The target is a nucleotidyltransferase, possibly a single domain of it.

Target sequence: MTQLLDPPQPLEVEVDDAGQPRHVQGRPLAGPVRPVVRWIIEVDWWTSSPVSREYWRVLLRERLMCEIYRDRAGGAWYLERVYD

Starting nanobody, numbered sequentially along the chain: QVQLVESGGGLVQPGGSLRLSCAASGFTGSIGIGNWYRQVPGQGLEWVTSILTSGKTDYADSVKGRFTVSRDNPKSTVSLQMNSLKPEDTGVYYCMAEEASSGYPAHWGQGTQVTVSS

Computed backbone of the complex, before any changes:
């Protein structure tokens, strides 16, 4: 079962020296994450509201696949999708 | 070769305490993020706590206030102080940690049994 979070939920994310996410804190989800795949989304760059996001698919607590992203403009992280 | 070894498990009465230790060997540098998981009989693997390279800690709700994770980088160890133990804390406790320098796939120990029973 897949759940898209709308709006995406804020997270605190710890990254390693290579910038890979390794731990998340947020409600109700917290714990270690294993980074699986990374991709970048850049849209609306020609407007006054550009979107630039670094996405990661991660395995939380060795159990729960999630998609999280960092807003590259402000550096904040969000939980967008959960696969359970 | 890289190895994690847990120790300190045993049998304890409810309300008792145990201290678990996880010793790393063969790591190129210090331990990165250190983690404890447990396997409870009849349940899946459960995250217990993490200690980050900064020393910041995080705990599952079921153990907050009773368990304290700590690290000793010169000795390449992560420890778990478990107080006010309950029968539901019974299980095999596994250390899982990464090398600080690589951000590399984590390594797992073989586990140590903790049994809380009267």
């Amino acid at each position: 079962m897949t759940q898209l979070l709308d709006p995406p939920q804020p997270l605190e994310v710890e990254v390693d020296d290579a910038g890979q996410p390794r731990h998340v804190q947020g409600r109700p989800l917290a714990g270690p994450v294993r980074p699986v795949v990374r991709w970048i989304i850049e849209v609306d760059w020609w407007t006054s509201s550009p979107v630039s996001r670094e996405y990661w698919r991660v395995l939380l607590r060795e159990r729960l696949m999630c998609e999280i992203y960092r807003d590259r403009a402000g550096g904040a992280w969000y939980l967008e999708r959960v696969y359970d | 070769q890289v190895q994690l070894v847990e120790s300190g498990g045993g049998l304890v009465q409810p309300g008792g305490s145990l201290r678990l230790s996880c010793a790393a060997s063969g790591f190129t540098g210090s331990i990165g993020i250190g983690n404890w998981y447990r396997q409870v009989p009849g349940q899946g693997l459960e995250w217990v706590t993490s200690i980050l390279t900064s020393g910041k800690t995080d705990y599952a709700d079921s153990v907050k206030g009773r368990f304290t994770v700590s690290r000793d980088n010169p000795k390449s160890t992560v420890s778990l102080q478990m107080n006010s133990l309950k029968p539901e804390d019974t299980g095999v406790y596994y250390c899982m940690a990464e090398e600080a320098s690589s951000g590399y796939p984590a390594h797992w120990g073989q586990g140590t049994q903790v049994t809380v029973s009267s």

None of these binders has been made or tested, and every structure and binding effect here is a prediction.

## Round 1

I33V+G103P ranks worse than the starting design, which stays. In CDR1, Ile33 packs against target Arg22, which the shorter valine only grazes. In CDR3, proline packs on that arginine but loses the backbone hydrogen bond Gly103 makes to it. Either loss could matter, and a new salt bridge from binder Lys56 to target Glu14 does not compensate.

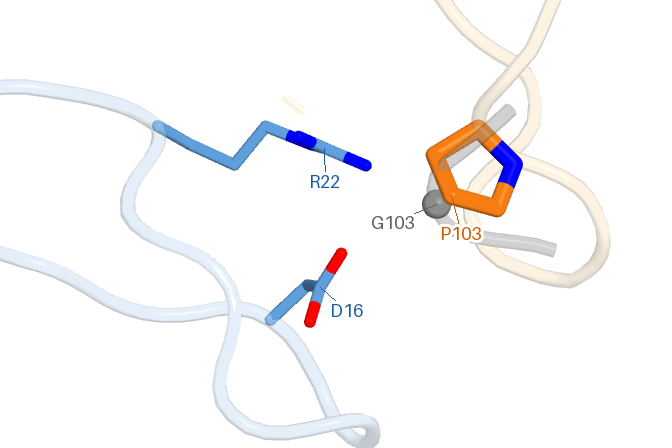
G103P near target Asp16 and Arg22, with the old side chain gray, the new one orange and target residues blue. Throughout, dashed lines are the polar contacts of just the one model drawn; a bond that most other predictions lack is treated as absent in the text.

## Round 2

With N35Y+Y104F, predicted binding is greatly reduced. Asn35 in CDR1 rests on target Pro32, and Tyr104 in CDR3 just reaches target Arg22. The variant cannot be placed reliably, so crowding by the larger ring at 35 is only a guess.

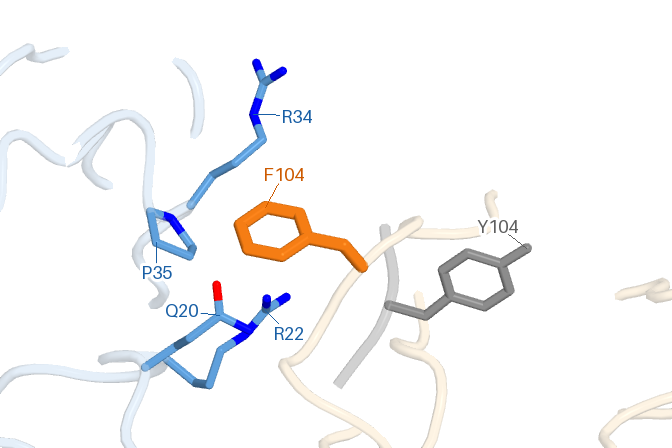
Y104F laid onto the earlier pose, near target Gln20, Arg22, Arg34 and Pro35.

## Round 3

S50D comes out far behind in the prediction. Ser50 in CDR2 lightly touches target His23 and Pro32, and with aspartate there the model finds no dependable binding mode. The site may be too confined for a larger, charged group.

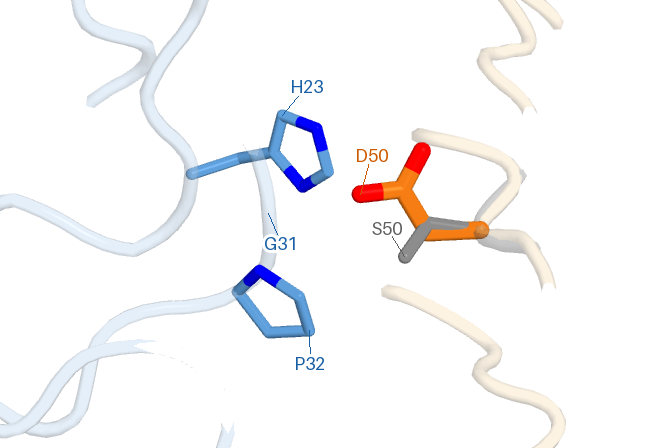
S50D laid onto the earlier pose, near target His23, Gly31 and Pro32.

## Round 4

S101K leaves predicted binding essentially unchanged, and the starting design stays. Neither serine nor lysine at this CDR3 position holds a contact with the target, so the added charge appears to have no partner.

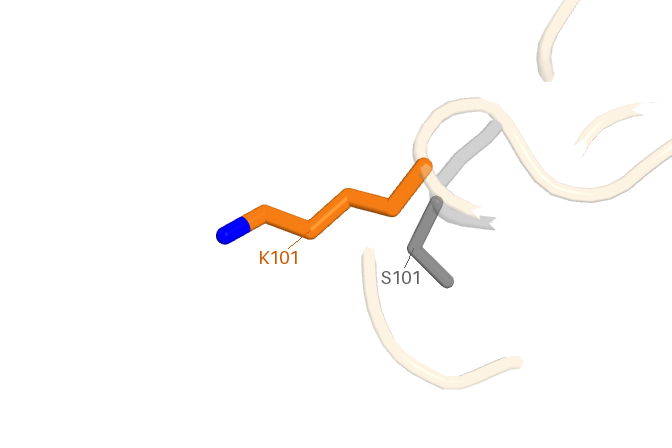
S101K, with no target residue close enough to draw.

## Round 5

For S50P+L52F in CDR2, computed binding goes down sharply. Leu52 lies against target Glu14 and His23, close to where binder Ser50 sits. Proline restricts the backbone and phenylalanine adds bulk, but the variant's placement is too uncertain to show which matters.

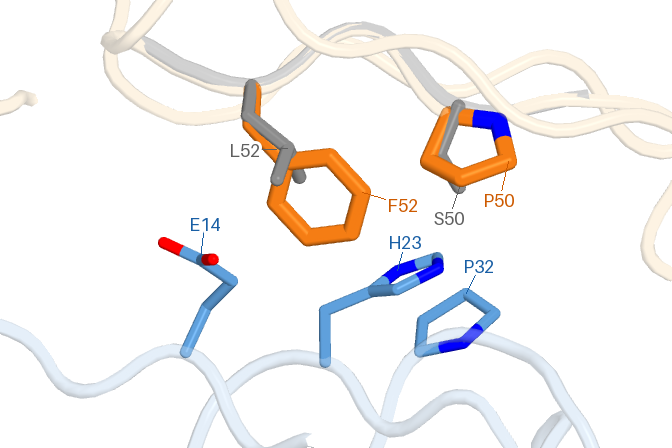
L52F and S50P laid onto the earlier pose, near target Glu14, His23 and Pro32.

## Round 6

A100L ranks better and becomes the best design so far. Ala100 in CDR3 has no lasting contact, whereas leucine packs on target Asp16 and Arg22 and forms a backbone-to-backbone hydrogen bond with target Asp17. The longer side chain probably helps settle CDR3 against this target loop. In CDR2, Lys56 gains packing on target Gln25, while Leu52 leaves target Glu14.

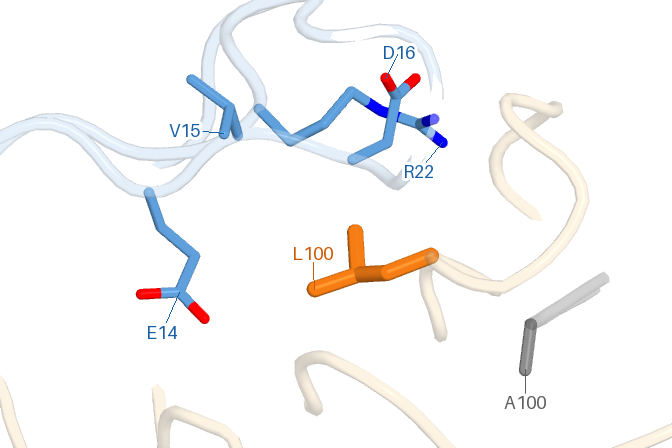
A100L near target Glu14, Val15, Asp16 and Arg22.

## Round 7

With S101K+A106D in CDR3, predicted binding is improved, and both swaps carry forward. Ala106 has no steady partner, but aspartate forms a salt bridge with target Arg22, despite lying near the like-charged target Glu62. Lys101 only brushes target Asp16, Asp17 and Arg22, and binder Ser102 gains a backbone hydrogen bond to Asp17. The salt bridge is a plausible cause, since S101K alone was neutral earlier, though A106D is not tested separately.

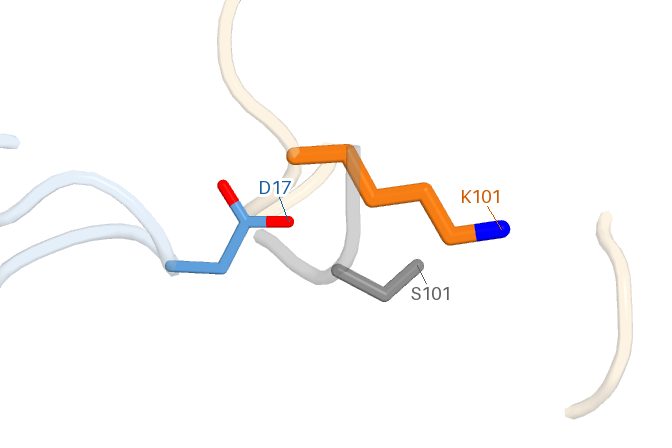
S101K near target Asp17.

## Round 8

S102G ranks about level with the best design so far and is not kept. The backbone hydrogen bond from this CDR3 position to target Asp17 fades to a light touch, so that bond seems to count for little here.

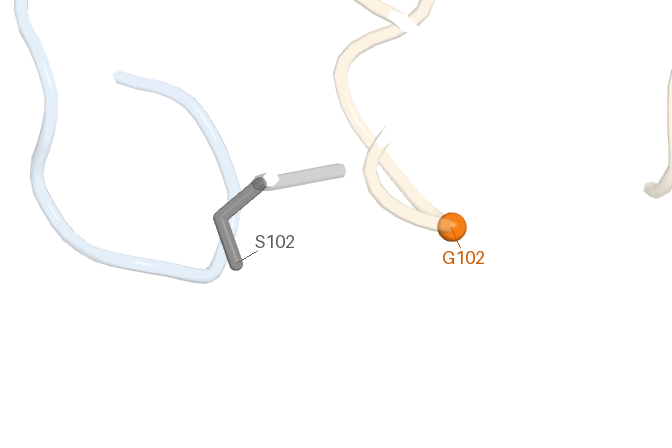
S102G, with the old binder laid onto the new pose and no target residue close enough to draw.

## Round 9

S50V ranks far worse. The serine's light contact with target His23 and Pro32 gives way to an unreliable pose. Uncharged valine fares as poorly as aspartate, which suggests that limited room, or a need for the serine hydroxyl, matters more than charge.

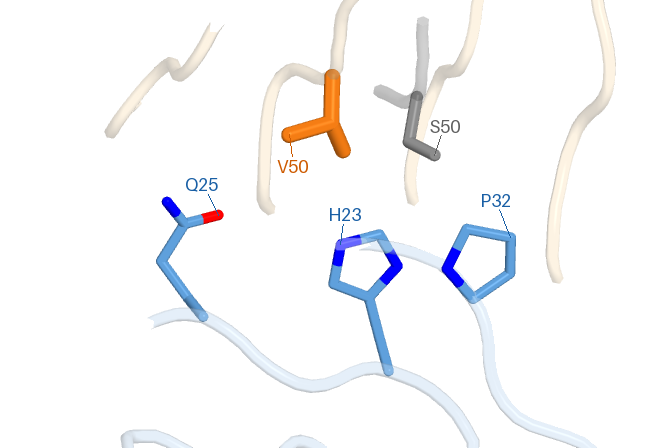
S50V near target His23, Gln25 and Pro32.

## Round 10

After N35I+D58Q, computed binding goes down steeply. Isoleucine still packs on target Pro32, as Asn35 does. In CDR2, Asp58 hydrogen-bonds to target His23 and Gln25, but glutamine only leans on them. The pose shifts, separating binder Lys56 from Gln25 and breaking the backbone hydrogen bond between framework Leu45 and target Arg63. The lost bonds could explain the drop, though either swap might cause the shift.

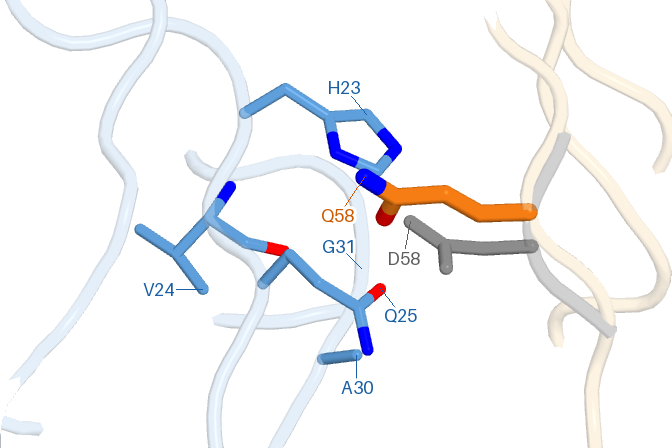
D58Q near target His23, Gln25 and Ala30.

## Round 11

K56L+E99V+S102N+D106R comes out far behind in the prediction. Leucine gives up the salt bridge Lys56 makes to target Glu12 and its hydrogen bond to target Gln25. Arginine at 106 pairs with target Glu62, hydrogen-bonds to the target Val33 backbone and packs on target Arg34. However, it trades the salt bridge to target Arg22 for a positive charge beside both arginines.

Binder Asn102 loses the bond to target Asp17, binder Asn35 leaves target Pro32, and CDR3 position 99 still has no steady contact. Disrupted charge pairing is a likely contributor.

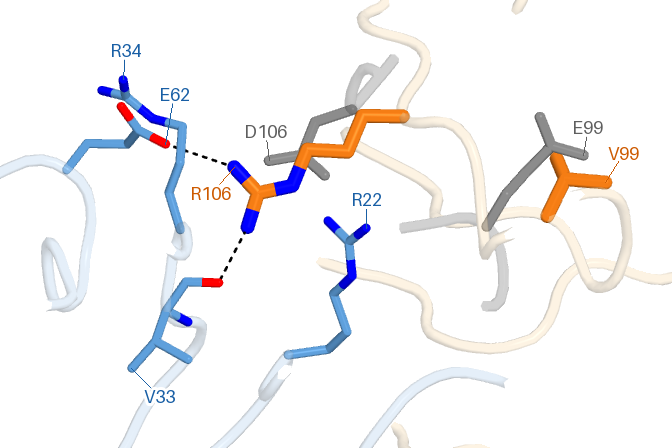
D106R and E99V near target Arg22, Val33, Arg34 and Glu62.

## Round 12

With D58S, predicted binding is reduced. Serine only skims target Gln25 and Ala30, losing the aspartate's hydrogen bonds to target His23 and Gln25. Binder Lys56 also loses its bond to Gln25, while binder Glu98 gains one to His23 and stops packing on target Arg22. This lone swap suggests that Asp58 organizes a polar network that serine is too short to maintain.

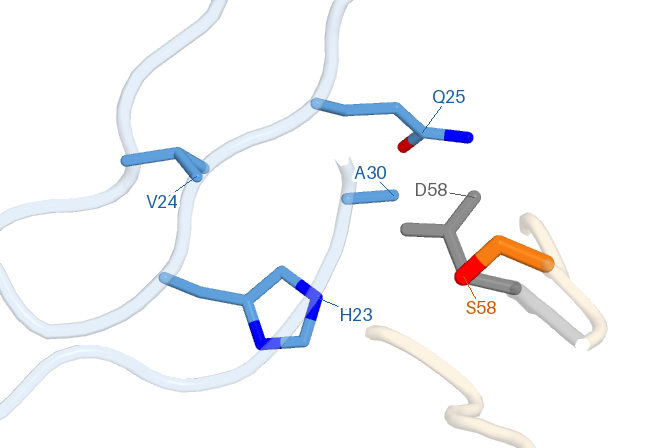
D58S near target His23, Gln25 and Ala30.

## Round 13

I33E+S50Y+T57Q+E98Y ranks far worse. In the best design so far, Ile33 packs on target Glu14, Thr57 in CDR2 grazes target Gln25, and Glu98 in CDR3 forms a salt bridge with target Arg22. The variant has no trustworthy pose. It removes that acid, puts another where it could repel Glu14 and enlarges the sensitive Ser50, and any of these could be responsible.

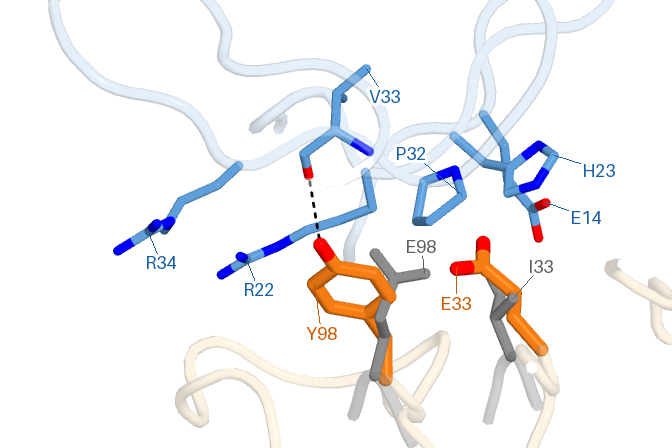
E98Y and I33E near target Glu14, Arg22, His23 and Pro32.

## Round 14

I33N+E98D+L100A+S102G comes out ahead in the prediction and is now the best design so far. Asp98 keeps the salt bridge to target Arg22 with a shorter side chain, and Gly102 keeps the backbone bond to target Asp17. Binder position 33 loses its packing on target Glu14, and Lys56 its packing on target Gln25. Returning to Ala100 gives up the leucine's packing and backbone bond.

In exchange, binder Tyr104 gains a backbone hydrogen bond to target Asp16 and packs on target Arg22 and Arg34. Smaller side chains may let CDR3 reseat around the tyrosine, but no single swap can take the credit.

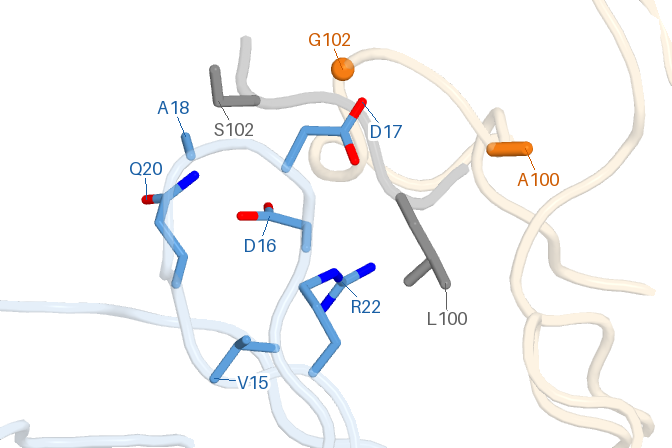
S102G and L100A near target Asp16, Asp17, Gln20 and Arg22.

## Round 15

For A100L+G102S+G103P+D106N in CDR3, computed binding goes down. Neutral Asn106 loses the salt bridge to target Arg22, and neither Leu100 nor Ser102 holds a contact, so the bond to target Asp17 disappears. Pro103 packs on target Asp16 and Arg22, while binder Tyr104 loses its hold on both. New hydrogen bonds from binder Asn33 to target Glu14 and Arg22 do not make up the difference. Leucine's earlier benefit appears to depend on the surrounding loop.

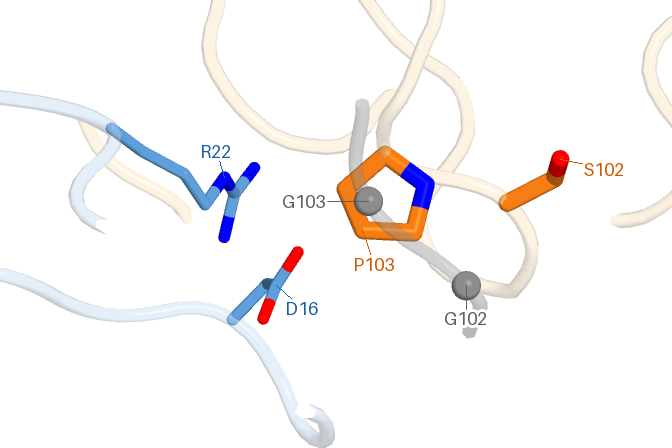
G103P and G102S near target Asp16 and Arg22.

## Round 16

N33P+D58S ranks far worse. Binder position 33 merely trades a faint contact with target Arg22 for one with target Glu14. Ser58 loses the hydrogen bond to target His23 and the packing on His23 and Gln25, and binder Tyr104 loses its bond to target Asp16. New hydrogen bonds, from binder Thr53 to Glu14 and binder Gly103 to Arg22, do not offset this. D58S already cost something alone, and proline may add strain in CDR1.

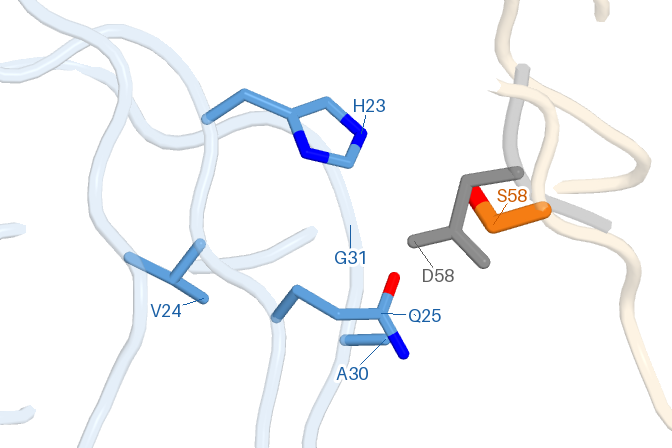
D58S near target His23, Gln25 and Ala30.

## Round 17

With L52T+S54N+G102K+Y104D, predicted binding is much reduced. The CDR2 swaps preserve their contacts: Thr52 packs on target Glu14 and His23, and Asn54 grazes Glu14. In CDR3, Lys102 loses the backbone bond to target Asp17. Asp104 makes one to target Arg22, but lacks the tyrosine's bond to target Asp16 and its packing on target Arg22, Arg34 and Pro35. Losing that broad ring is a plausible cause, though it is not isolated.

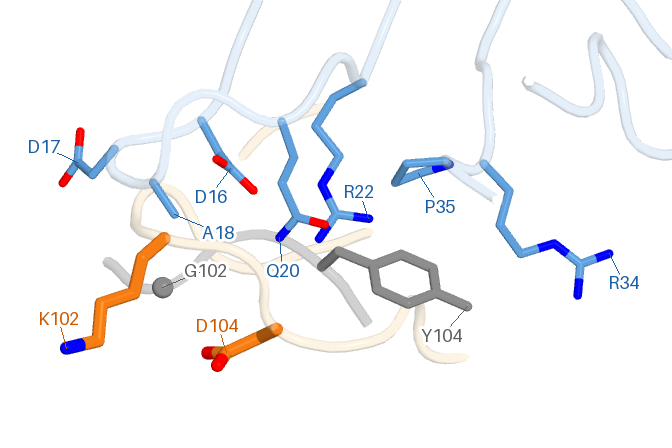
Y104D and G102K near target Asp16, Asp17, Arg22, Arg34 and Pro35.

## The resulting design

The best design overall comes from round 14 and carries I33N+E98D+S101K+S102G+A106D. It ranks far better than the start, with a confidently predicted interface.

Its sequence: QVQLVESGGGLVQPGGSLRLSCAASGFTGSIGNGNWYRQVPGQGLEWVTSILTSGKTDYADSVKGRFTVSRDNPKSTVSLQMNSLKPEDTGVYYCMADEAKGGYPDHWGQGTQVTVSS

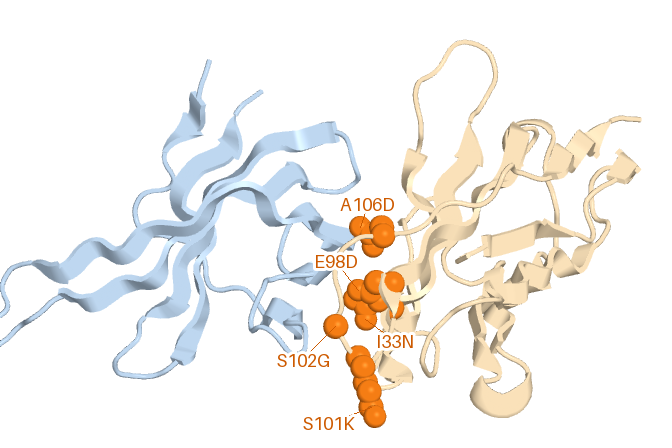
The whole final complex, with the target pale blue, the binder pale orange and side chains that differ from the start as orange spheres.

## What the predictions favor

The predictions favor acidic side chains at binder positions 98 and 106, both paired with target Arg22. They also favor an aromatic Tyr104 across target Arg22, Arg34 and Pro35, in a CDR3 whose backbone bonds to target Asp16 and Asp17. Small residues at binder positions 100 and 102 suit that arrangement, although Leu100 helps in an earlier loop.

In CDR2, the preference is for Asp58 against target His23 and Gln25, a positive Lys56 for target Glu12 and Glu14, and Leu52 packing on Glu14 and His23. Binder Asn35 covers target Pro32. The framework residues Tyr37, Leu45, Trp47 and Trp108, never varied, supply aromatic packing and a backbone bond around target Pro32 and Arg61 to Arg63.

The clearest things to avoid are replacing binder Ser50 with anything larger and shortening Asp58 to serine. On evidence from combined swaps only, the predictions also disfavor bulkier residues at binder position 35, proline at 33 or 103, removing the ring at 104, and losing the charges at 56, 98 or 106.